Mutations in a minibinder against a RelE/ParE family toxin

The target was a type II toxin-antitoxin system RelE/ParE family toxin from Pseudomonadota.

Target sequence: MIRSFGDAWTKRLFDDEVVKRFQGIARPAKRKLEGLNAAHRLNDLAVPPSNRLERLQGRLKDFHSIRVNGQWRIIFRWIEGEPHEVQLLDHHR

Starting binder: QPVRVPTPTSPDEYLRIIRRLYRELVEARRSGASPEVIRRIRAQIEELRRRFGPKYLREAFNQ

Predicted starting complex, target first:
């Protein structure tokens, strides 16, 4: 079960509010957040393979990520079997 | 009531502080600390994340 969000916008999206900045990806992002909320083990998130579950490196080494699409990611900490600090982010170069 | 938290001045400082707090939370739970102690550490994490997390996580992610 998701224990906390990294920003208010991701929380509002999860609560089925309309969030302007997520226009265009709200449905697929919500579906991924539901999967994250339902996961019992980190490896549950390796399915579907399109999640491309990975542990981040460097300064974000405590985080994992799953993909919503080629541009958007959900990052989160996995602490005591639960996701924390969940945040939907667009990837910039 | 606002919980006192350090004010980070960079993404790295935010990440260092919040990582320490999460470690303290896990240790407190494993050691059977009182509910009051657990709530206090959680409140510190939540206040720090609420105030600084959105900016610093985005900044760190997009580097």
């Amino acid at each position: 079960m998701i224990r906390s969000f990294g920003d208010a916008w991701t929380k509002r999206l999860f609560d089925d509010e309309v969030v302007k900045r997520f226009q265009g990806i709200a449905r697929p992002a919500k579906r991924k957040l539901e999967g994250l909320n339902a996961a019992h083990r980190l490896n549950d998130l390796a399915v579907p393979p399109s999640n491309r579950l990975e542990r981040l490196q460097g300064r974000l080494k405590d985080f994992h990520s799953i993909r919503v699409n080629g541009q958007w990611r959900i990052i989160f900490r996995w602490i005591e079997g639960e996701p924390h600090e969940v945040q939907l982010l667009d990837h910039h170069r | 009531q606002p919980v006192r938290v350090p004010t980070p001045t960079s993404p790295d400082e935010y990440l260092r502080i919040i990582r320490r707090l999460y470690r303290e939370l896990v240790e407190a739970r494993r050691s059977g600390a009182s509910p009051e102690v657990i709530r206090r550490i959680r409140a510190q994490i939540e206040e720090l994340r609420r105030r600084f997390g959105p900016k610093y996580l985005r900044e760190a992610f997009n580097q």

All structures were modelled, and every effect on binding is a prediction drawn from them, not a measurement.

Trial 1. The mutant with V to Y at position 26 and R to L at position 49 looked like a large step backward in predicted binding. In binder helix 1, V26 had rested against target E80, while R49 in helix 2 had contacted target E85 and hydrogen-bonded to the F5 backbone. Leucine cannot form that side-chain bond, but with no reliable pose, neither mutation could be singled out.

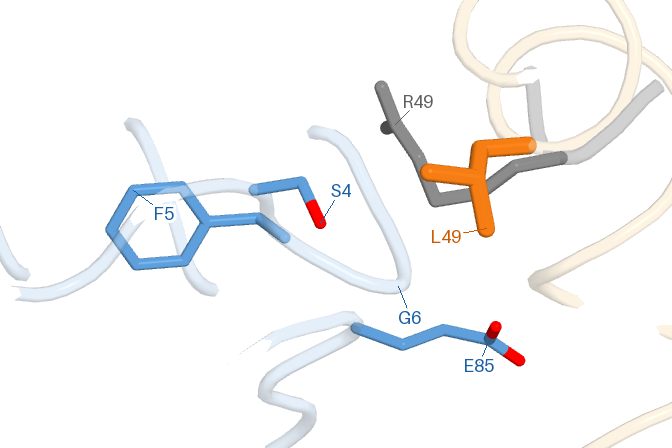
R to L at position 49 near target S4, F5, G6 and E85, with the old side chain gray, the new one orange and target residues blue. Here and below, any dashes link polar atoms that lie close in one sampled model; the text follows the consensus of the predictions, so the two can differ.

Trial 2. The model indicated that R to E at position 58 with F to W at position 61 strengthened the interface. Binder R58 had contacted target L89 but lay near the like-charged target R21; E58 made no stable contact. W61 kept the phenylalanine's contacts with target L60, R73, I75, L89 and H91, reached L56, and hydrogen-bonded to the D90 backbone. Fuller packing, relief of repulsion or both may have helped. Both mutations were carried forward.

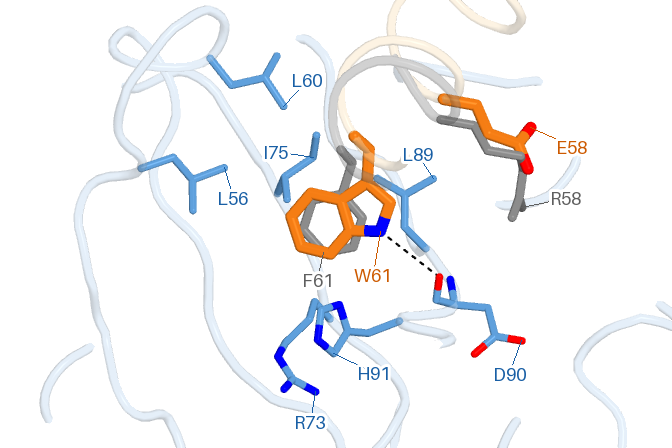
F to W at position 61 and R to E at position 58, with target L56, L60, R73, I75, L89, D90 and H91.

Trial 3. In the variant with P to G at position 54, predicted recognition of the target was far better. The proline, in helix 2, had leaned on target D7. The glycine backbone instead hydrogen-bonded to target Q87 and the G6 backbone. Removing the ring frees an amide hydrogen and probably allowed a closer approach. This variant became the running best.

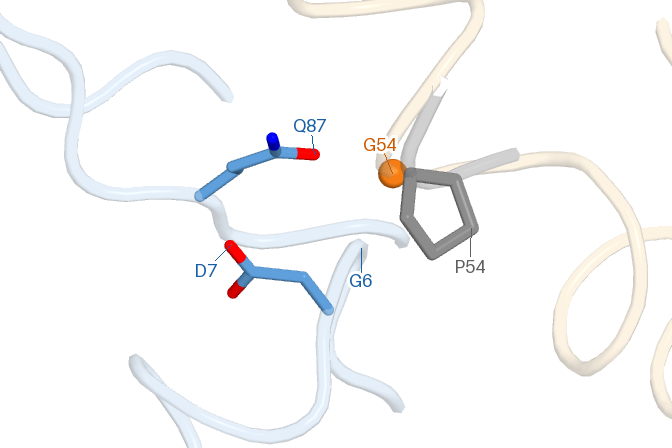
P to G at position 54, with target G6, D7 and Q87.

Trial 4. For E to R at position 58 with A to D at position 60, computed binding was far weaker than that of the running best. In that design, E58 had settled against target L89, and A60 against target L60. The variant adopted another pose, with R58 lacking a stable partner and D60 only grazing target K11. A charge beside a leucine may have been unfavorable, but neither mutation was isolated.

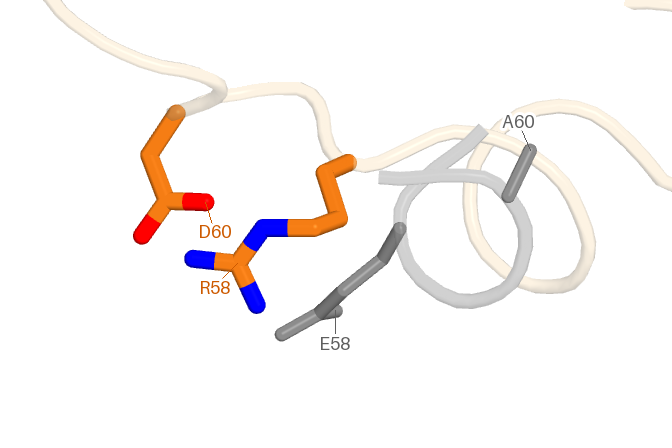
A to D at position 60 and E to R at position 58, with no target residue near enough to draw.

Trial 5. Once Y to R at position 22, G to P at position 54 and W to A at position 61 were introduced, the predicted interaction weakened sharply. No dependable pose emerged. Binder Y22, in helix 1, had lain against target R77, I79 and H84. The variant lost that ring and the large W61 side chain and reversed the gain of trial 3, so several causes were plausible.

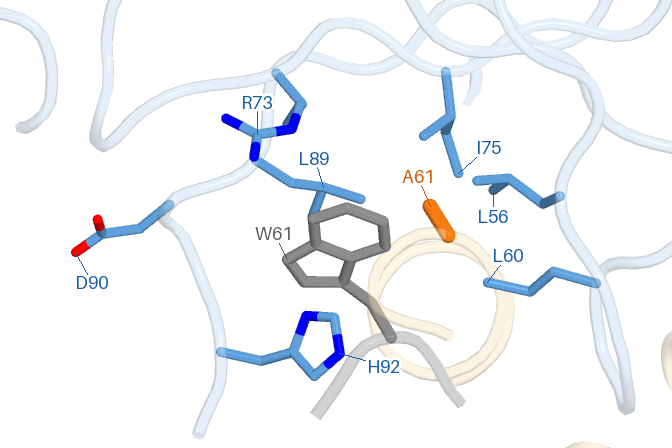
W to A at position 61, overlaid on target L56, L60, R73, I75, L89, D90 and H92.

Trial 6. The mutant with R to A at position 39 looked essentially unchanged in predicted binding. Neither side chain at this helix 2 position made lasting contact with the target, which probably explained the tolerance. The mutation was not retained.

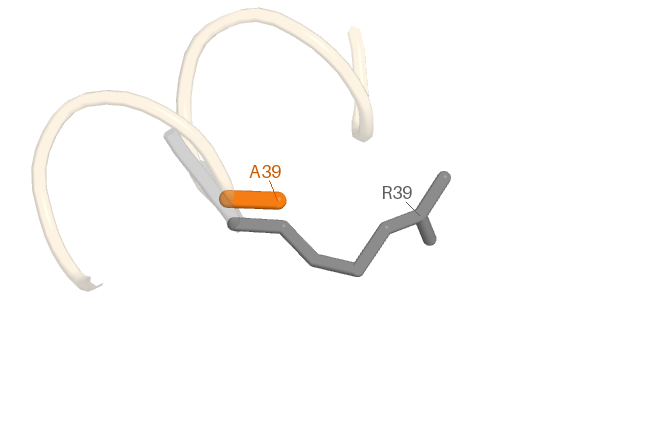
R to A at position 39, with no target residue near enough to draw.

Trial 7. According to the model, E to D at position 58 greatly weakened the interface. The contact with target L89 disappeared and the binder docked differently. Aspartate keeps the charge but is shorter and less favorable in helices, which may have mattered; the one lost contact hardly explained so large an effect.

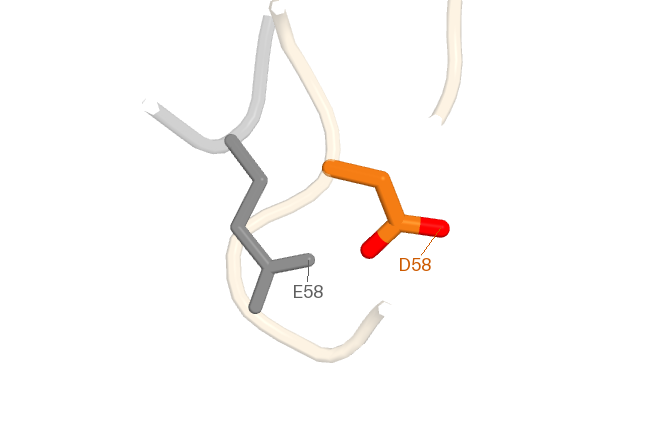
E to D at position 58, with no target residue near enough to draw.

Trial 8. With Y to V at position 22 and G to S at position 54, predicted recognition was far poorer. The model could not place the binder reliably. Valine offers less surface to target R77, I79 and H84, and serine may have crowded the approach to target G6 and Q87. Their effects could not be separated.

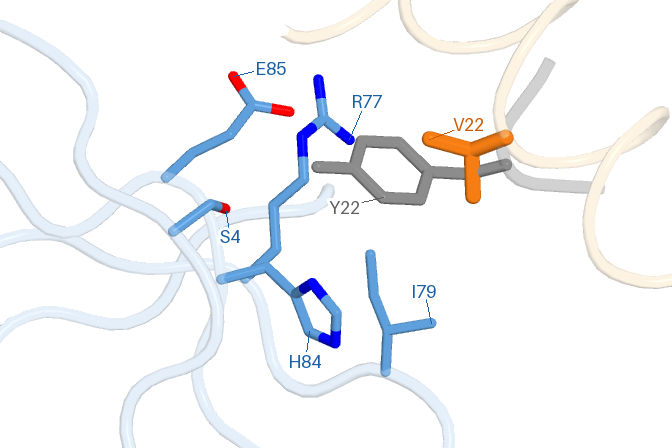
Y to V at position 22, with target S4, R77, I79, H84 and E85.

Trial 9. For R to F at position 49, computed binding was much weaker than that of the running best. The arginine had contacted target S4 and E85 and hydrogen-bonded to the F5 backbone; phenylalanine gave no credible pose. A rigid aromatic ring may have fitted poorly in this polar site.

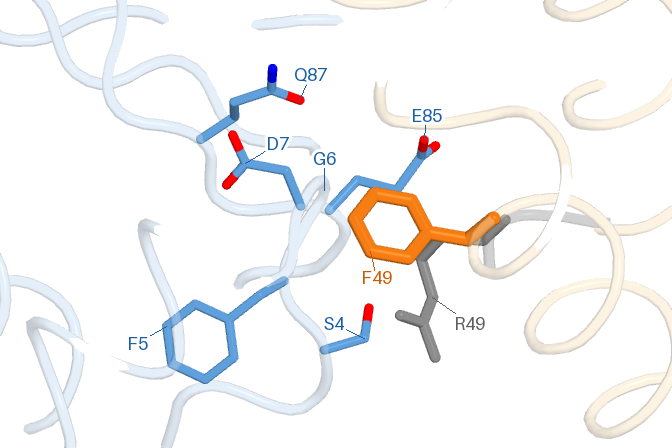
R to F at position 49, overlaid on target S4, F5, G6, D7, E85 and Q87.

Trial 10. Once G to S at position 53 was introduced, the predicted interaction weakened greatly. The glycine, in helix 2, had only brushed target G6. The binder moved to a different pose, where S53 had no consistent partner. There may have been too little room for a side chain among the neighboring residues of this design.

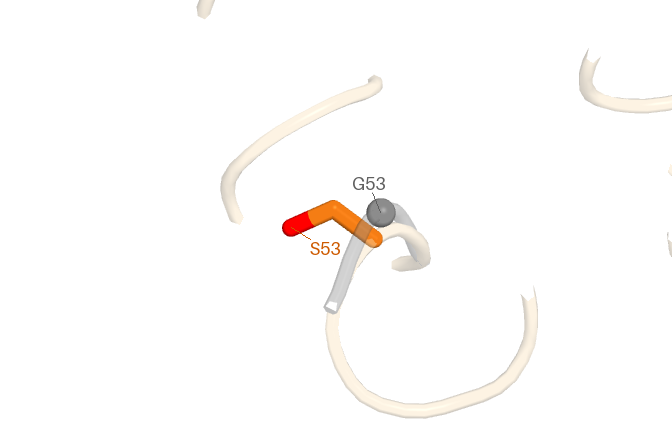
G to S at position 53, with no target residue near enough to draw.

Trial 11. The mutant with R to M at position 19 and Y to E at position 22 looked like a major setback for predicted binding. Binder R19, in helix 1, had formed a salt bridge with target D62, which methionine cannot do, and glutamate lacks the ring that had covered target R77, I79 and H84. Either loss could have left the complex without a trustworthy pose.

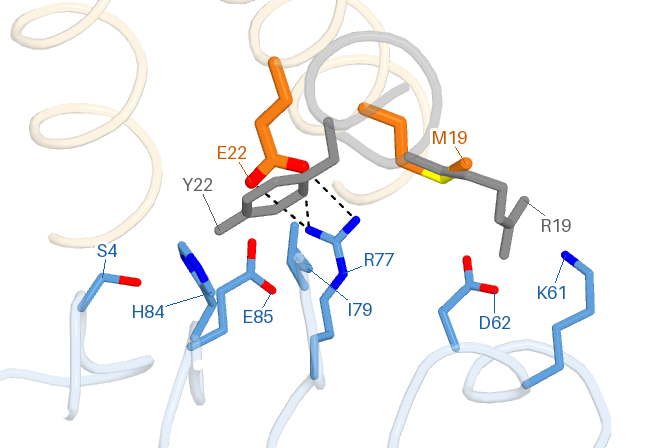
Y to E at position 22 and R to M at position 19, with target S4, K61, D62, R77, I79, H84 and E85.

Trial 12. The model indicated that R to K at position 49 weakened the interface. Lysine kept the contact with target E85 but hydrogen-bonded to target S4 instead of the F5 backbone. Elsewhere, binder Q63 gained a hydrogen bond to target R59. Positive charge alone was apparently not enough to replace arginine.

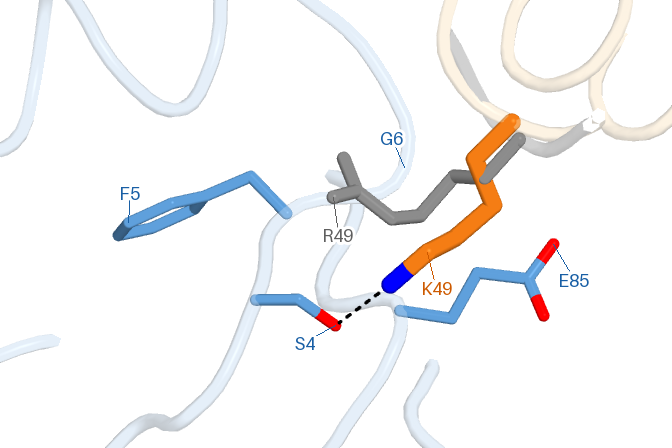
R to K at position 49, with target S4, F5, G6 and E85.

Trial 13. In the variant with I to R at position 18, Y to K at position 22 and R to K at position 49, predicted recognition was much poorer. No convincing pose was found. Binder I18 had lightly touched target R77 and E85, and Y22 had also contacted R77, so the new positive charges may have been repelled by it. K49 had already been unfavorable alone.

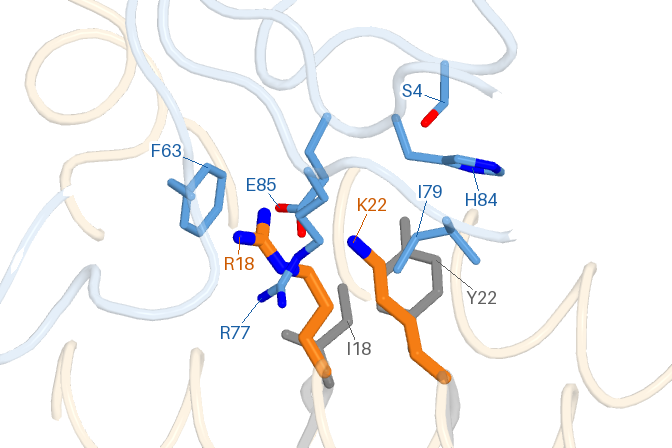
Y to K at position 22 and I to R at position 18, overlaid on target S4, F63, R77, I79, H84 and E85.

Trial 14. For R to M at position 19 with L to Q at position 57, computed binding fell far below that of the running best. The pair removed the salt bridge to target D62 and put a polar amide where leucine had nestled against target F63, E85 and Q87. The pose was unresolved, and either change could have been responsible.

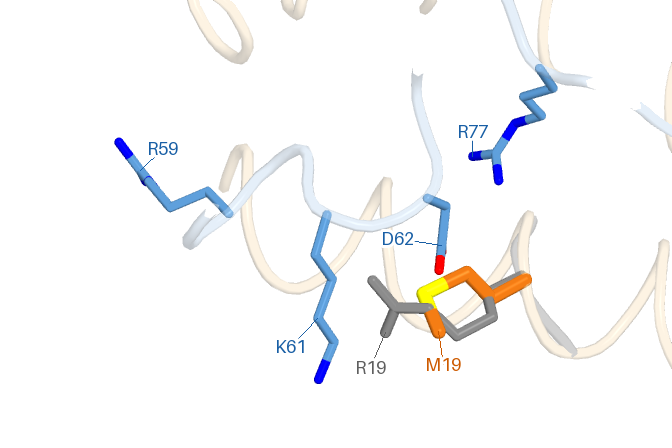
R to M at position 19, overlaid on target R59, K61, D62 and R77.

Trial 15. Once R to I at position 49, G to S at position 53 and E to A at position 58 were introduced, the predicted interaction strengthened. I49 kept only the contact with target E85. S53 now sat against target G6 and E85, hydrogen-bonding to the G6 backbone and to E85. A58 just grazed target Q87 and L89, so close packing there seemed dispensable. Because serine alone had fared badly in trial 10, the smaller residue at 49 may have made room for it, although no variant tested this directly. All three mutations were carried forward.

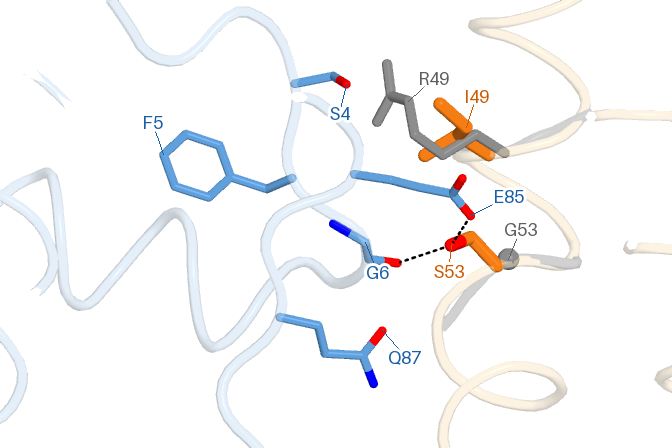
R to I at position 49 and G to S at position 53, with target S4, F5, G6, E85 and Q87.

Trial 16. The mutant with Y to T at position 14, L to I at position 15 and A to K at position 60 looked far worse in predicted binding. Binder Y14 had hydrogen-bonded to target E85, while L15 and A60 had both rested on target R59 and L60. Threonine may have been too short, isoleucine the wrong shape, or lysine repelled by R59. The model gave no reliable pose to distinguish these possibilities.

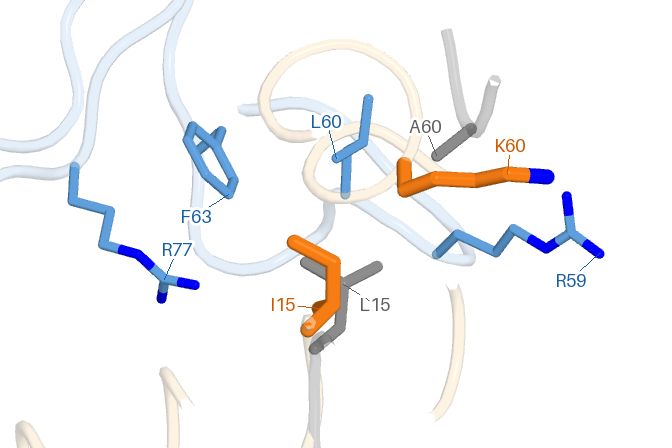
L to I at position 15 and A to K at position 60, overlaid on target R59, L60, F63 and R77.

The best design overall came from trial 15 and carried I49, S53, G54, A58 and W61. Its interface was modelled with confidence, and its predicted binding was far better than that of the starting binder.

Final binder: QPVRVPTPTSPDEYLRIIRRLYRELVEARRSGASPEVIRRIRAQIEELIRRFSGKYLAEAWNQ

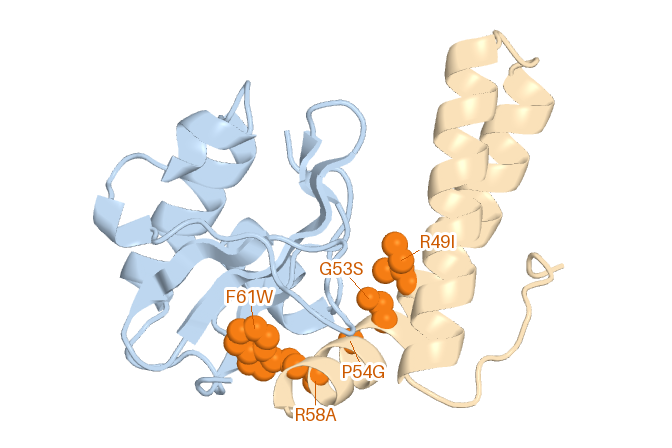
The final complex, with the target pale blue, the binder pale orange and side chains that differ from the start shown as orange spheres.

The predictions favored a helix 2 that lay close to the target. Glycine at binder position 54, bonding to target G6 and Q87 through its backbone, gave the clearest single gain. The preferred design also placed a large aromatic at 61 against target L56, L60, I75 and L89, leucine at 57 against target F63, and alanine at 58 and 60. Positions 49 and 53 appeared coupled, accepting arginine with glycine or, alongside A58, isoleucine with serine.

In helix 1, the favored design kept Y22 over target R77, I79 and H84, Y14 bonded to target E85, and L15 against target R59 and L60. Salt bridges joined binder D12, R19 and R29 to target R59, D62 and E80, respectively. None of these binder residues was tested alone, so their individual importance remained uncertain.

The predictions argued against proline at 54, aspartate at 58, and phenylalanine or lysine at 49 or serine at 53 as lone changes. Every combination that replaced R19 or Y22, or put a charge at 60, was also disfavored.